Antibody Edits Against a Cytochrome c Domain Protein

The target is a cytochrome c domain-containing protein from a Nitrospirota bacterium, and the sequence may cover just one of its domains. The site spans helices and loops rich in lysine and arginine.

Target sequence: MKKLMFGLVLMLCFSFTASADDVKNGEAIFHKKCKACHRLTDGTKVGPGLLGVTKRRSMEWLHRWLQNPKGMIKSGDPIAVALKKKYKKTMRKLKEMQTEQNRKDIIAFLKQNDSAL

The binder is an antibody Fv, with a heavy and a light chain.

Starting design: VH: DVQLQESGPSLVKPSQTLSLTCSVTGDSITRDYWSWIRKFPGNRLEYMGYVYSTGYISYNPSLKSRISITRDTSKNQYYLDLNSVTTEDTATYYCANFLPDYWGQGTLVTVSA VL: DIVLTQSPATLSVTPGNSVSLSCRASQSVDELLHWYQQKSHESPRLLIKAADILESGIPSRFSGSGSGTDFTLSINSVETEDFGMYFCQQADDGVETFGGGTKLEIK

Backbone model:
Amino acid sequence: MKKLMFGLVLMLCFSFTASADDVKNGEAIFHKKCKACHRLTDGTKVGPGLLGVTKRRSMEWLHRWLQNPKGMIKSGDPIAVALKKKYKKTMRKLKEMQTEQNRKDIIAFLKQNDSAL
Amino acid sequence: DVQLQESGPSLVKPSQTLSLTCSVTGDSITRDYWSWIRKFPGNRLEYMGYVYSTGYISYNPSLKSRISITRDTSKNQYYLDLNSVTTEDTATYYCANFLPDYWGQGTLVTVSA
Amino acid sequence: DIVLTQSPATLSVTPGNSVSLSCRASQSVDELLHWYQQKSHESPRLLIKAADILESGIPSRFSGSGSGTDFTLSINSVETEDFGMYFCQQADDGVETFGGGTKLEIK
């Protein structure tokens, strides 16, 4: 005696709608929160100019730095410590940078700024 | 050496559009932020808005319905248009970068019937 | 909008004396407060950026201090070329705003 269980064969189409990085959102965050201290050229304002930053720093480094600059300095990261020594002011920990997608978006904007290099 | 210079009419009638040009030498307006700031009689300064090198624009909300900032990168110039002016728009108009650390000479625009 | 209140409105000083100019913000601007000088018939000139950073080419008799809501521009041993208007500006949030200015004049 066979029990035929017709389970619903759910064809699981895993539709991962990967969000493309949003350069426009990254730009808007930069203009609202970052421009007061940073040029997008190589010139110093309050902090360093950011031209070439995506070529100088790894993606992992940028994520950590944007998320918690003070924490990176305290951890003894050589680059973070050198930046503190040179510019004397500490970059703020921003609410906007606590979201991974926002960090990806601002990095995408910075990559666009660096694309002419 | 970065230099900014404003040009345009010194007299505009009420309800018309005030149009100014900023000519930039010594740097490219395809870099950085480029601003308009005005100083009223009585020494009150007002930040009007800016254009960023990508074309990103930000306006003072008090002016948002009347202001337009545009640019011509081939001439290294950017522009202010302020629509529907009144006598309260009489001011000295400056172009500047952002912080600002470079300012134009300023041009007095009088709005009078 | 963040309101910046400068005091005094006018400050009379004999050259050689020292002065302090005040700027108070209606809410915290952290350290994002800049100081400008404007002499008669001239454009504004940046003196101090981010509360306490002296702009290149500005005499060392100028200094700035403060954070949050209370900021001071100090001029040690005022010289005759220092007379004019002084403005503070915040750049922390929203629309950049300026203080109403302090006129520094000869006593």

Numbering runs sequentially along each chain, without an antibody convention. All structures and outcomes here come from computation, and none from an assay. Each variant is built on the running best, initially the starting design, and compared with it.

1. The first edit is A to W at light position 50, in CDR-L2, where alanine rests against target V46. The predicted verdict is strongly destabilizing for binding. No reliable pose emerges, probably because the indole ring needs more room than this spot offers.

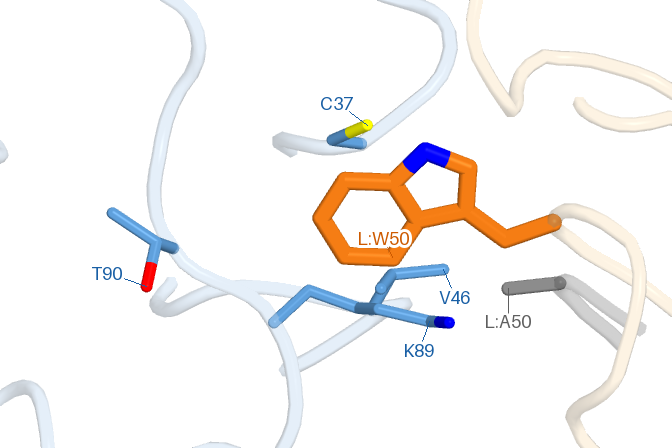
Light A to W at 50 near target C37, V46, K89 and T90, with the old side chain gray, the new one orange and target residues blue. Here and below, any dashes link polar atoms that lie close in one sampled model; a bond that most other predictions lack is treated as absent in the text.

2. Two light edits come together, E to L at position 31 and D to Q at position 92. The original acids form salt bridges with target K89 and R92, respectively. Following these edits, the modelled complex is much less stable. Its pose is uncertain. Removing both charges from a basic patch plausibly costs attraction, though neither edit is isolated.

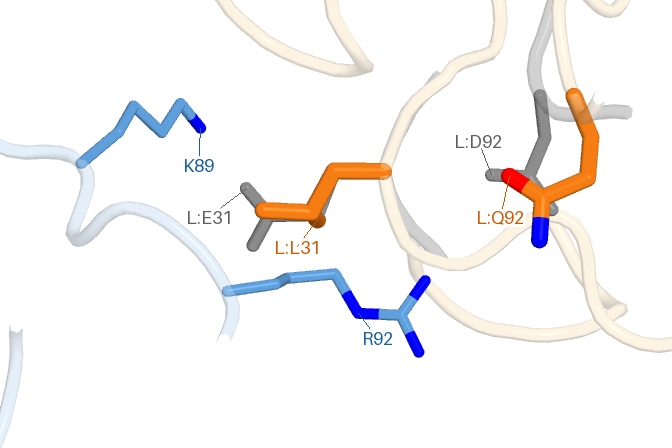
Light E to L at 31 and D to Q at 92, with target K89 and R92.

3. This variant combines I to T at light position 53 with E to R at light position 96. The isoleucine lies against target K89, and the glutamate pairs with target K35. The predicted interaction is greatly weakened, and the binder has no dependable placement. Arginine may repel K35, but the smaller threonine could also contribute.

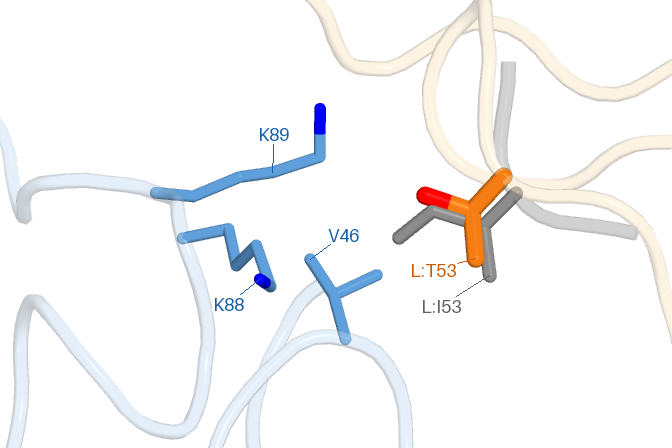
Light I to T at 53, with target V46, K88 and K89.

4. Light position 32, in CDR-L1, goes from L to I; the leucine contacts target A36. In silico, this should leave affinity about the same. Isoleucine only grazes target A36 and C37, but its similar size and hydrophobicity apparently suffice.

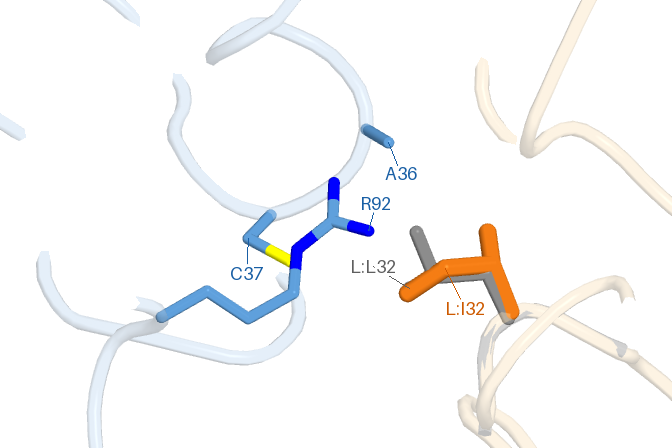
Light L to I at 32, with target A36, C37 and R92.

5. The edit is Y to F at heavy position 50, in CDR-H2, where the ring leans on target K35. The computed verdict is neutral for binding. Phenylalanine keeps that contact and also meets target H31, suggesting that the hydroxyl adds little.

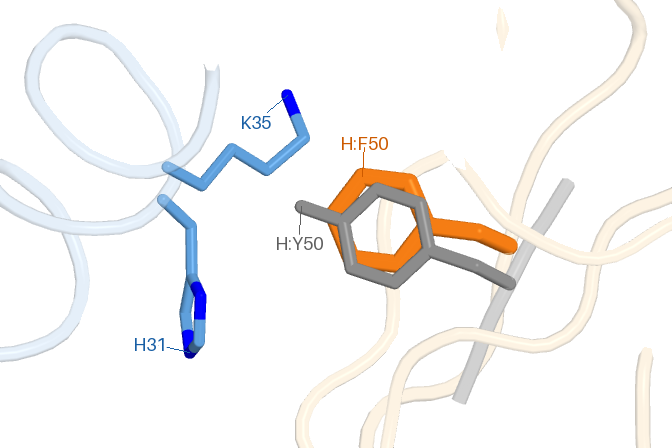
Heavy Y to F at 50, with target H31 and K35.

6. Y to T at heavy position 56 accompanies E to Q at light position 96. The tyrosine covers target E27 and H31, and the glutamate bridges to target K35. The complex is predicted to be about equally stable. Threonine hydrogen-bonds to E27, glutamine finds no lasting partner, and heavy R31 gains contacts with target L40, L51 and N113. The salt bridge seems dispensable, or these gains offset it.

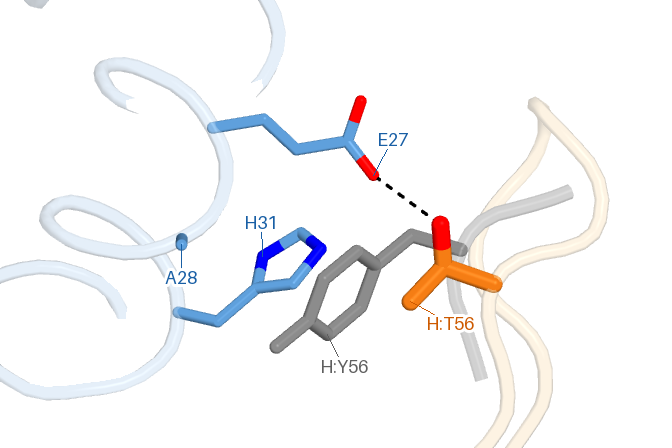
Heavy Y to T at 56, with target E27, A28 and H31.

7. The same residues, with the same starting contacts, now change differently: Y to F at heavy position 56 and E to R at light position 96. In this variant, the modelled interaction is much weaker, with no trustworthy pose. Arginine is shared with variant 3, so repulsion from target K35 is the leading suspect, although it is never tested alone.

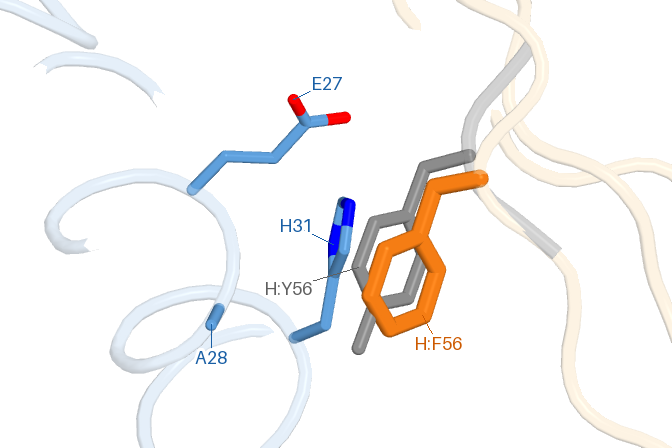
Heavy Y to F at 56, with target E27, A28 and H31.

8. Y to E at heavy position 50 comes with I to L at light position 53. The old side chains touch target K35 and K89, respectively. In silico, the pair should raise affinity, and it becomes the running best. Glutamate forms a salt bridge with K35 and a hydrogen bond with target H31, while leucine stays against K89. Elsewhere, heavy D101 loses its bridge to target R39. The new charge pair is the likelier cause of the gain, but leucine may help.

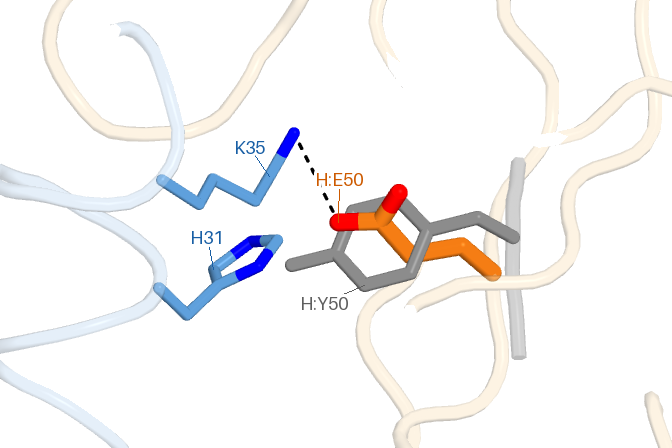
Heavy Y to E at 50, with target H31 and K35.

9. The edits are D to S at heavy position 32 and D to R at light position 52. The heavy aspartate pairs with target R39 and hydrogen-bonds to the target L40 backbone; the light one pairs with target K89. The predicted verdict is strongly destabilizing. Serine makes no persistent contact, and arginine puts positive charge beside K89. Lost attraction and added repulsion may both matter.

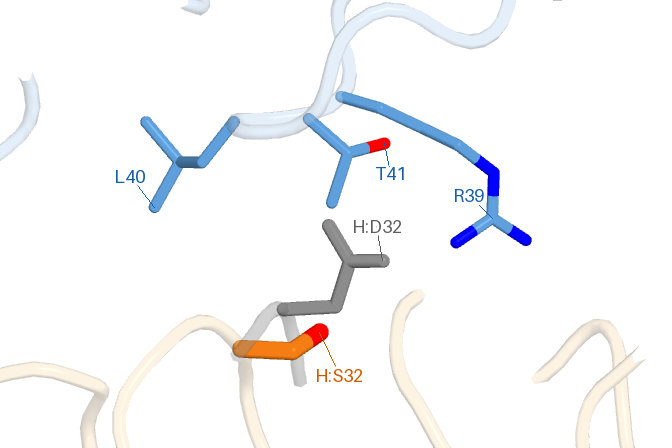
Heavy D to S at 32, with target R39, L40 and T41.

10. Heavy position 52, in CDR-H2, goes from Y to D. The tyrosine touches target E27, H31 and K35 and hydrogen-bonds to H31. Following this edit, the modelled complex is more stable, and aspartate joins the running best. It keeps a hydrogen bond to H31, while heavy R31 gains a salt bridge with target D42 and heavy Y33 reaches target H38. The smaller, acidic residue may let the heavy chain settle more favorably on this basic surface.

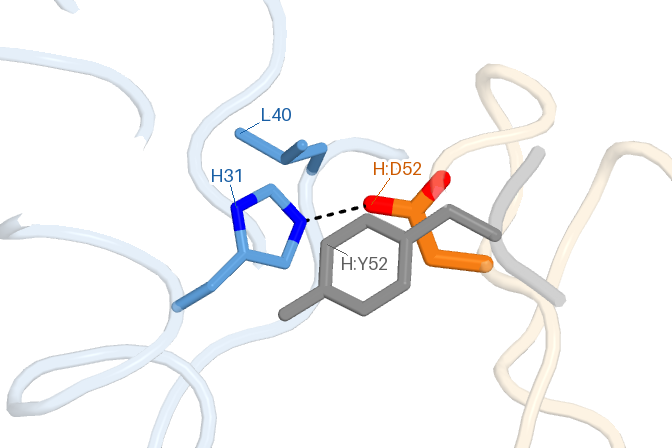
Heavy Y to D at 52, with target H31 and L40 and the old binder laid onto the new pose.

11. The edit is L to A at light position 32, where leucine now contacts target C37 and R92. The predicted interaction is weakened. Alanine has no steady partner, and a new bridge from light D93 to target K32 does not compensate. Since isoleucine is tolerated, hydrophobic bulk probably matters here.

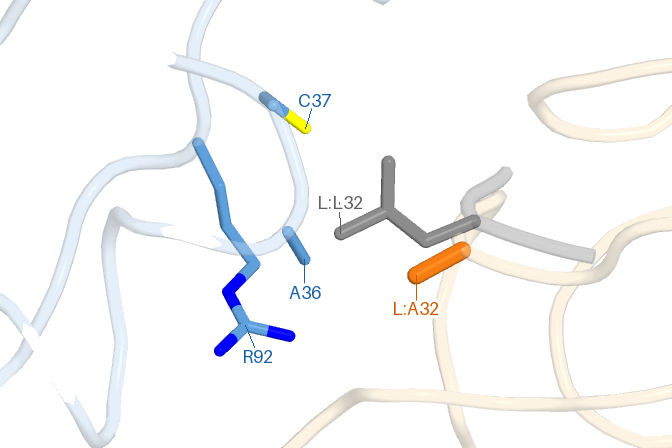
Light L to A at 32, with target A36, C37 and R92.

12. Y to K at heavy position 56 is paired with D to T at light position 30. The tyrosine lies on target E27 and H31, and the aspartate bridges to target R92. In silico, affinity should fall sharply. Lysine holds no contact, threonine merely brushes R92, and heavy Y33 leaves target H38 and R39. Both edits make the binder more positive, which may suit this site poorly.

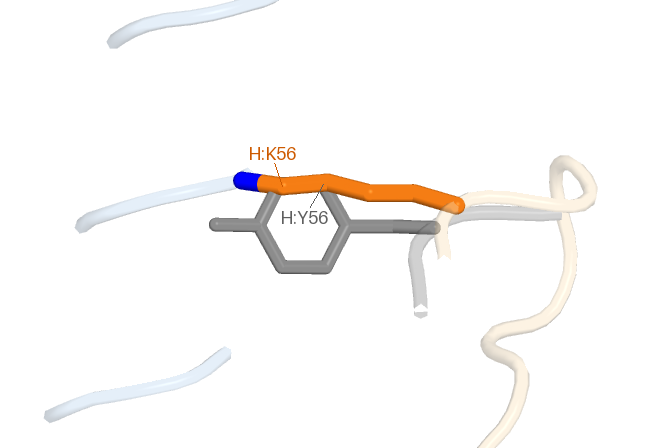
Heavy Y to K at 56, with the old binder laid onto the new pose and no target residue near enough to draw.

13. F to G at heavy position 98, in CDR-H3, comes with E to Y at light position 31. The phenylalanine touches target K45, and the glutamate pairs with target K89. The computed verdict is stabilizing, and both edits enter the running best. Glycine scarcely reaches the target. Tyrosine lies against target K89 and R92 and hydrogen-bonds to the target T90 backbone, while light D30 loses its bridge to R92. An aromatic ring suits these long side chains and may explain the gain, though the edits are not separated.

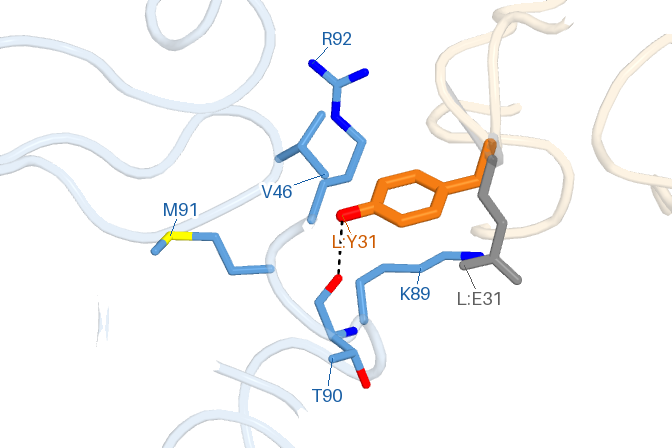
Light E to Y at 31, with target V46, K89, T90, M91 and R92.

14. The edits are E to W at heavy position 50 and D to N at light position 30. The glutamate bridges to target K35, and the aspartate rests against target R92. The complex is predicted to be far less stable. Tryptophan contacts target H31 and K35 without a charge pair, asparagine hardly meets R92, and heavy R31 loses its bridge to target D42. Losing negative charge is a plausible cause, as is the ring's bulk.

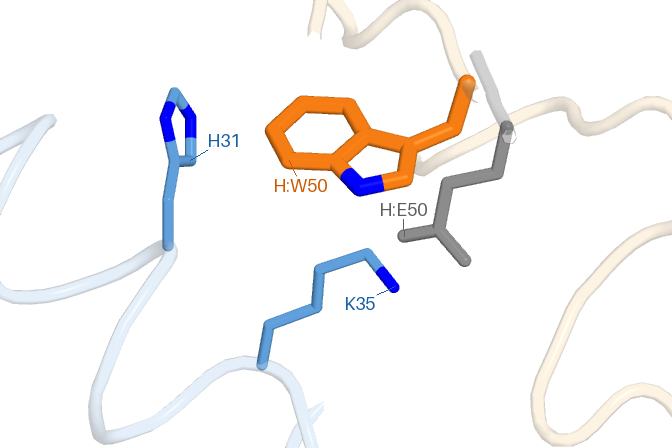
Heavy E to W at 50, with target H31 and K35.

15. Heavy position 99, in CDR-H3, goes from L to A; the leucine touches target K45. The modelled interaction is essentially preserved. Alanine only skims K45, so this contact probably contributes little.

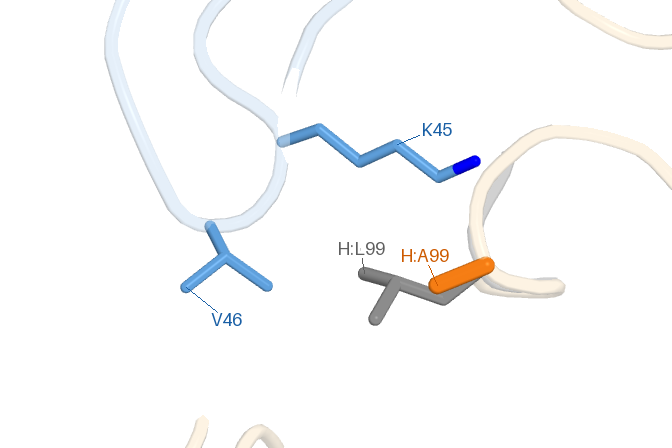
Heavy L to A at 99, with target K45 and V46.

16. The edit is Y to E at heavy position 33, in CDR-H1. Tyrosine contacts target K35, H38, R39 and K45 and hydrogen-bonds to the H38 backbone. In silico, affinity should be roughly unchanged. Glutamate forms a salt bridge with K45, which may balance the lost ring contacts.

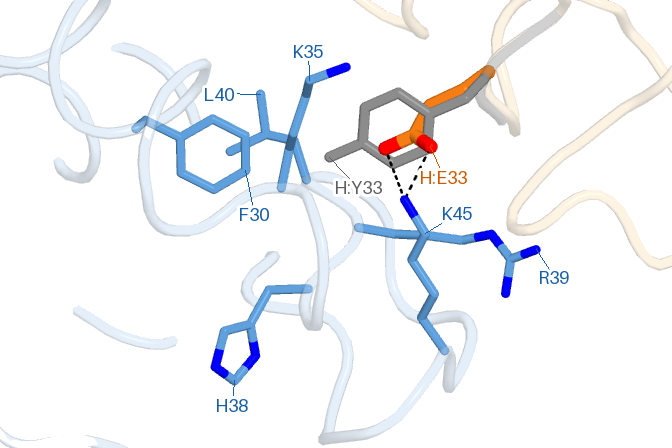
Heavy Y to E at 33, with target F30, K35, H38, R39, L40 and K45.

17. Heavy position 98 goes from G to R; the glycine only just reaches target R39 and K45. The predicted verdict is neutral. Arginine lies against target K35, charge beside like charge, and its backbone hydrogen-bonds to K45. Added contact and repulsion may cancel.

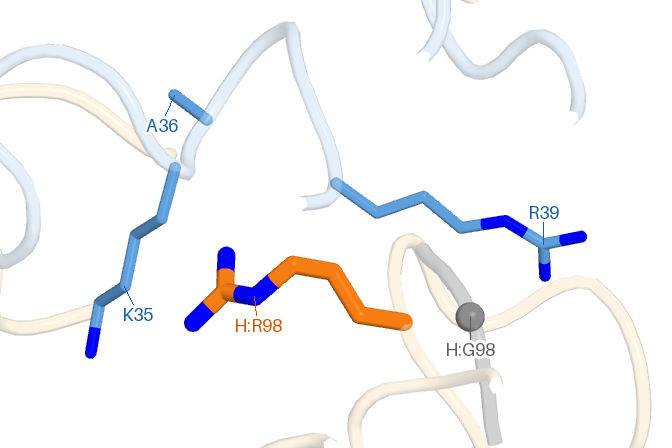
Heavy G to R at 98, with target K35, A36 and R39.

The overall best is variant 13, carrying heavy E50, D52 and G98 and light Y31 and L53. It is predicted to bind far better than the start, with a confidently modelled interface.

Final design: VH: DVQLQESGPSLVKPSQTLSLTCSVTGDSITRDYWSWIRKFPGNRLEYMGEVDSTGYISYNPSLKSRISITRDTSKNQYYLDLNSVTTEDTATYYCANGLPDYWGQGTLVTVSA VL: DIVLTQSPATLSVTPGNSVSLSCRASQSVDYLLHWYQQKSHESPRLLIKAADLLESGIPSRFSGSGSGTDFTLSINSVETEDFGMYFCQQADDGVETFGGGTKLEIK

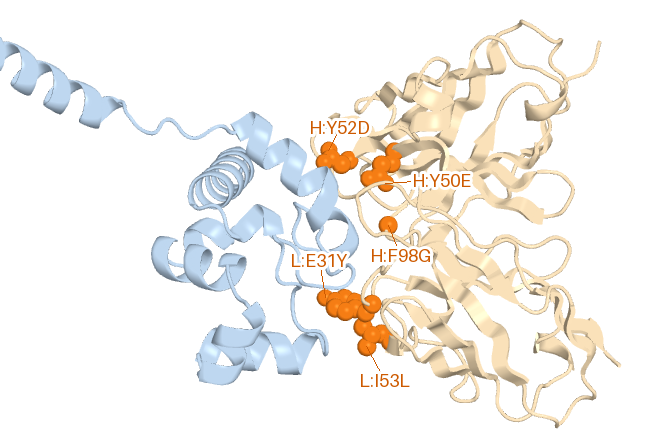
The whole final complex, with the target pale blue, the binder pale orange and side chains that differ from the start as orange spheres.

The predictions favor acidic side chains facing this basic site. On the heavy chain, that means E50 at target K35, D32 at target R39, and D52 hydrogen-bonding to target H31. On the light chain, D52 meets target K89, D92 meets target K33 and R92, and D30 sits beside R92. Apart from heavy D52, the evidence for these acids comes from paired edits.

Shape appears to matter too. The light chain favors a small residue at 50, a bulky aliphatic one at 32, and probably tyrosine at 31. Heavy 33, 98 and 99 tolerate quite different side chains. The predictions argue against tryptophan at light 50, alanine at light 32 and removing acids in pairs. Less certainly, they disfavor positive charge at light 52, light 96 and heavy 56.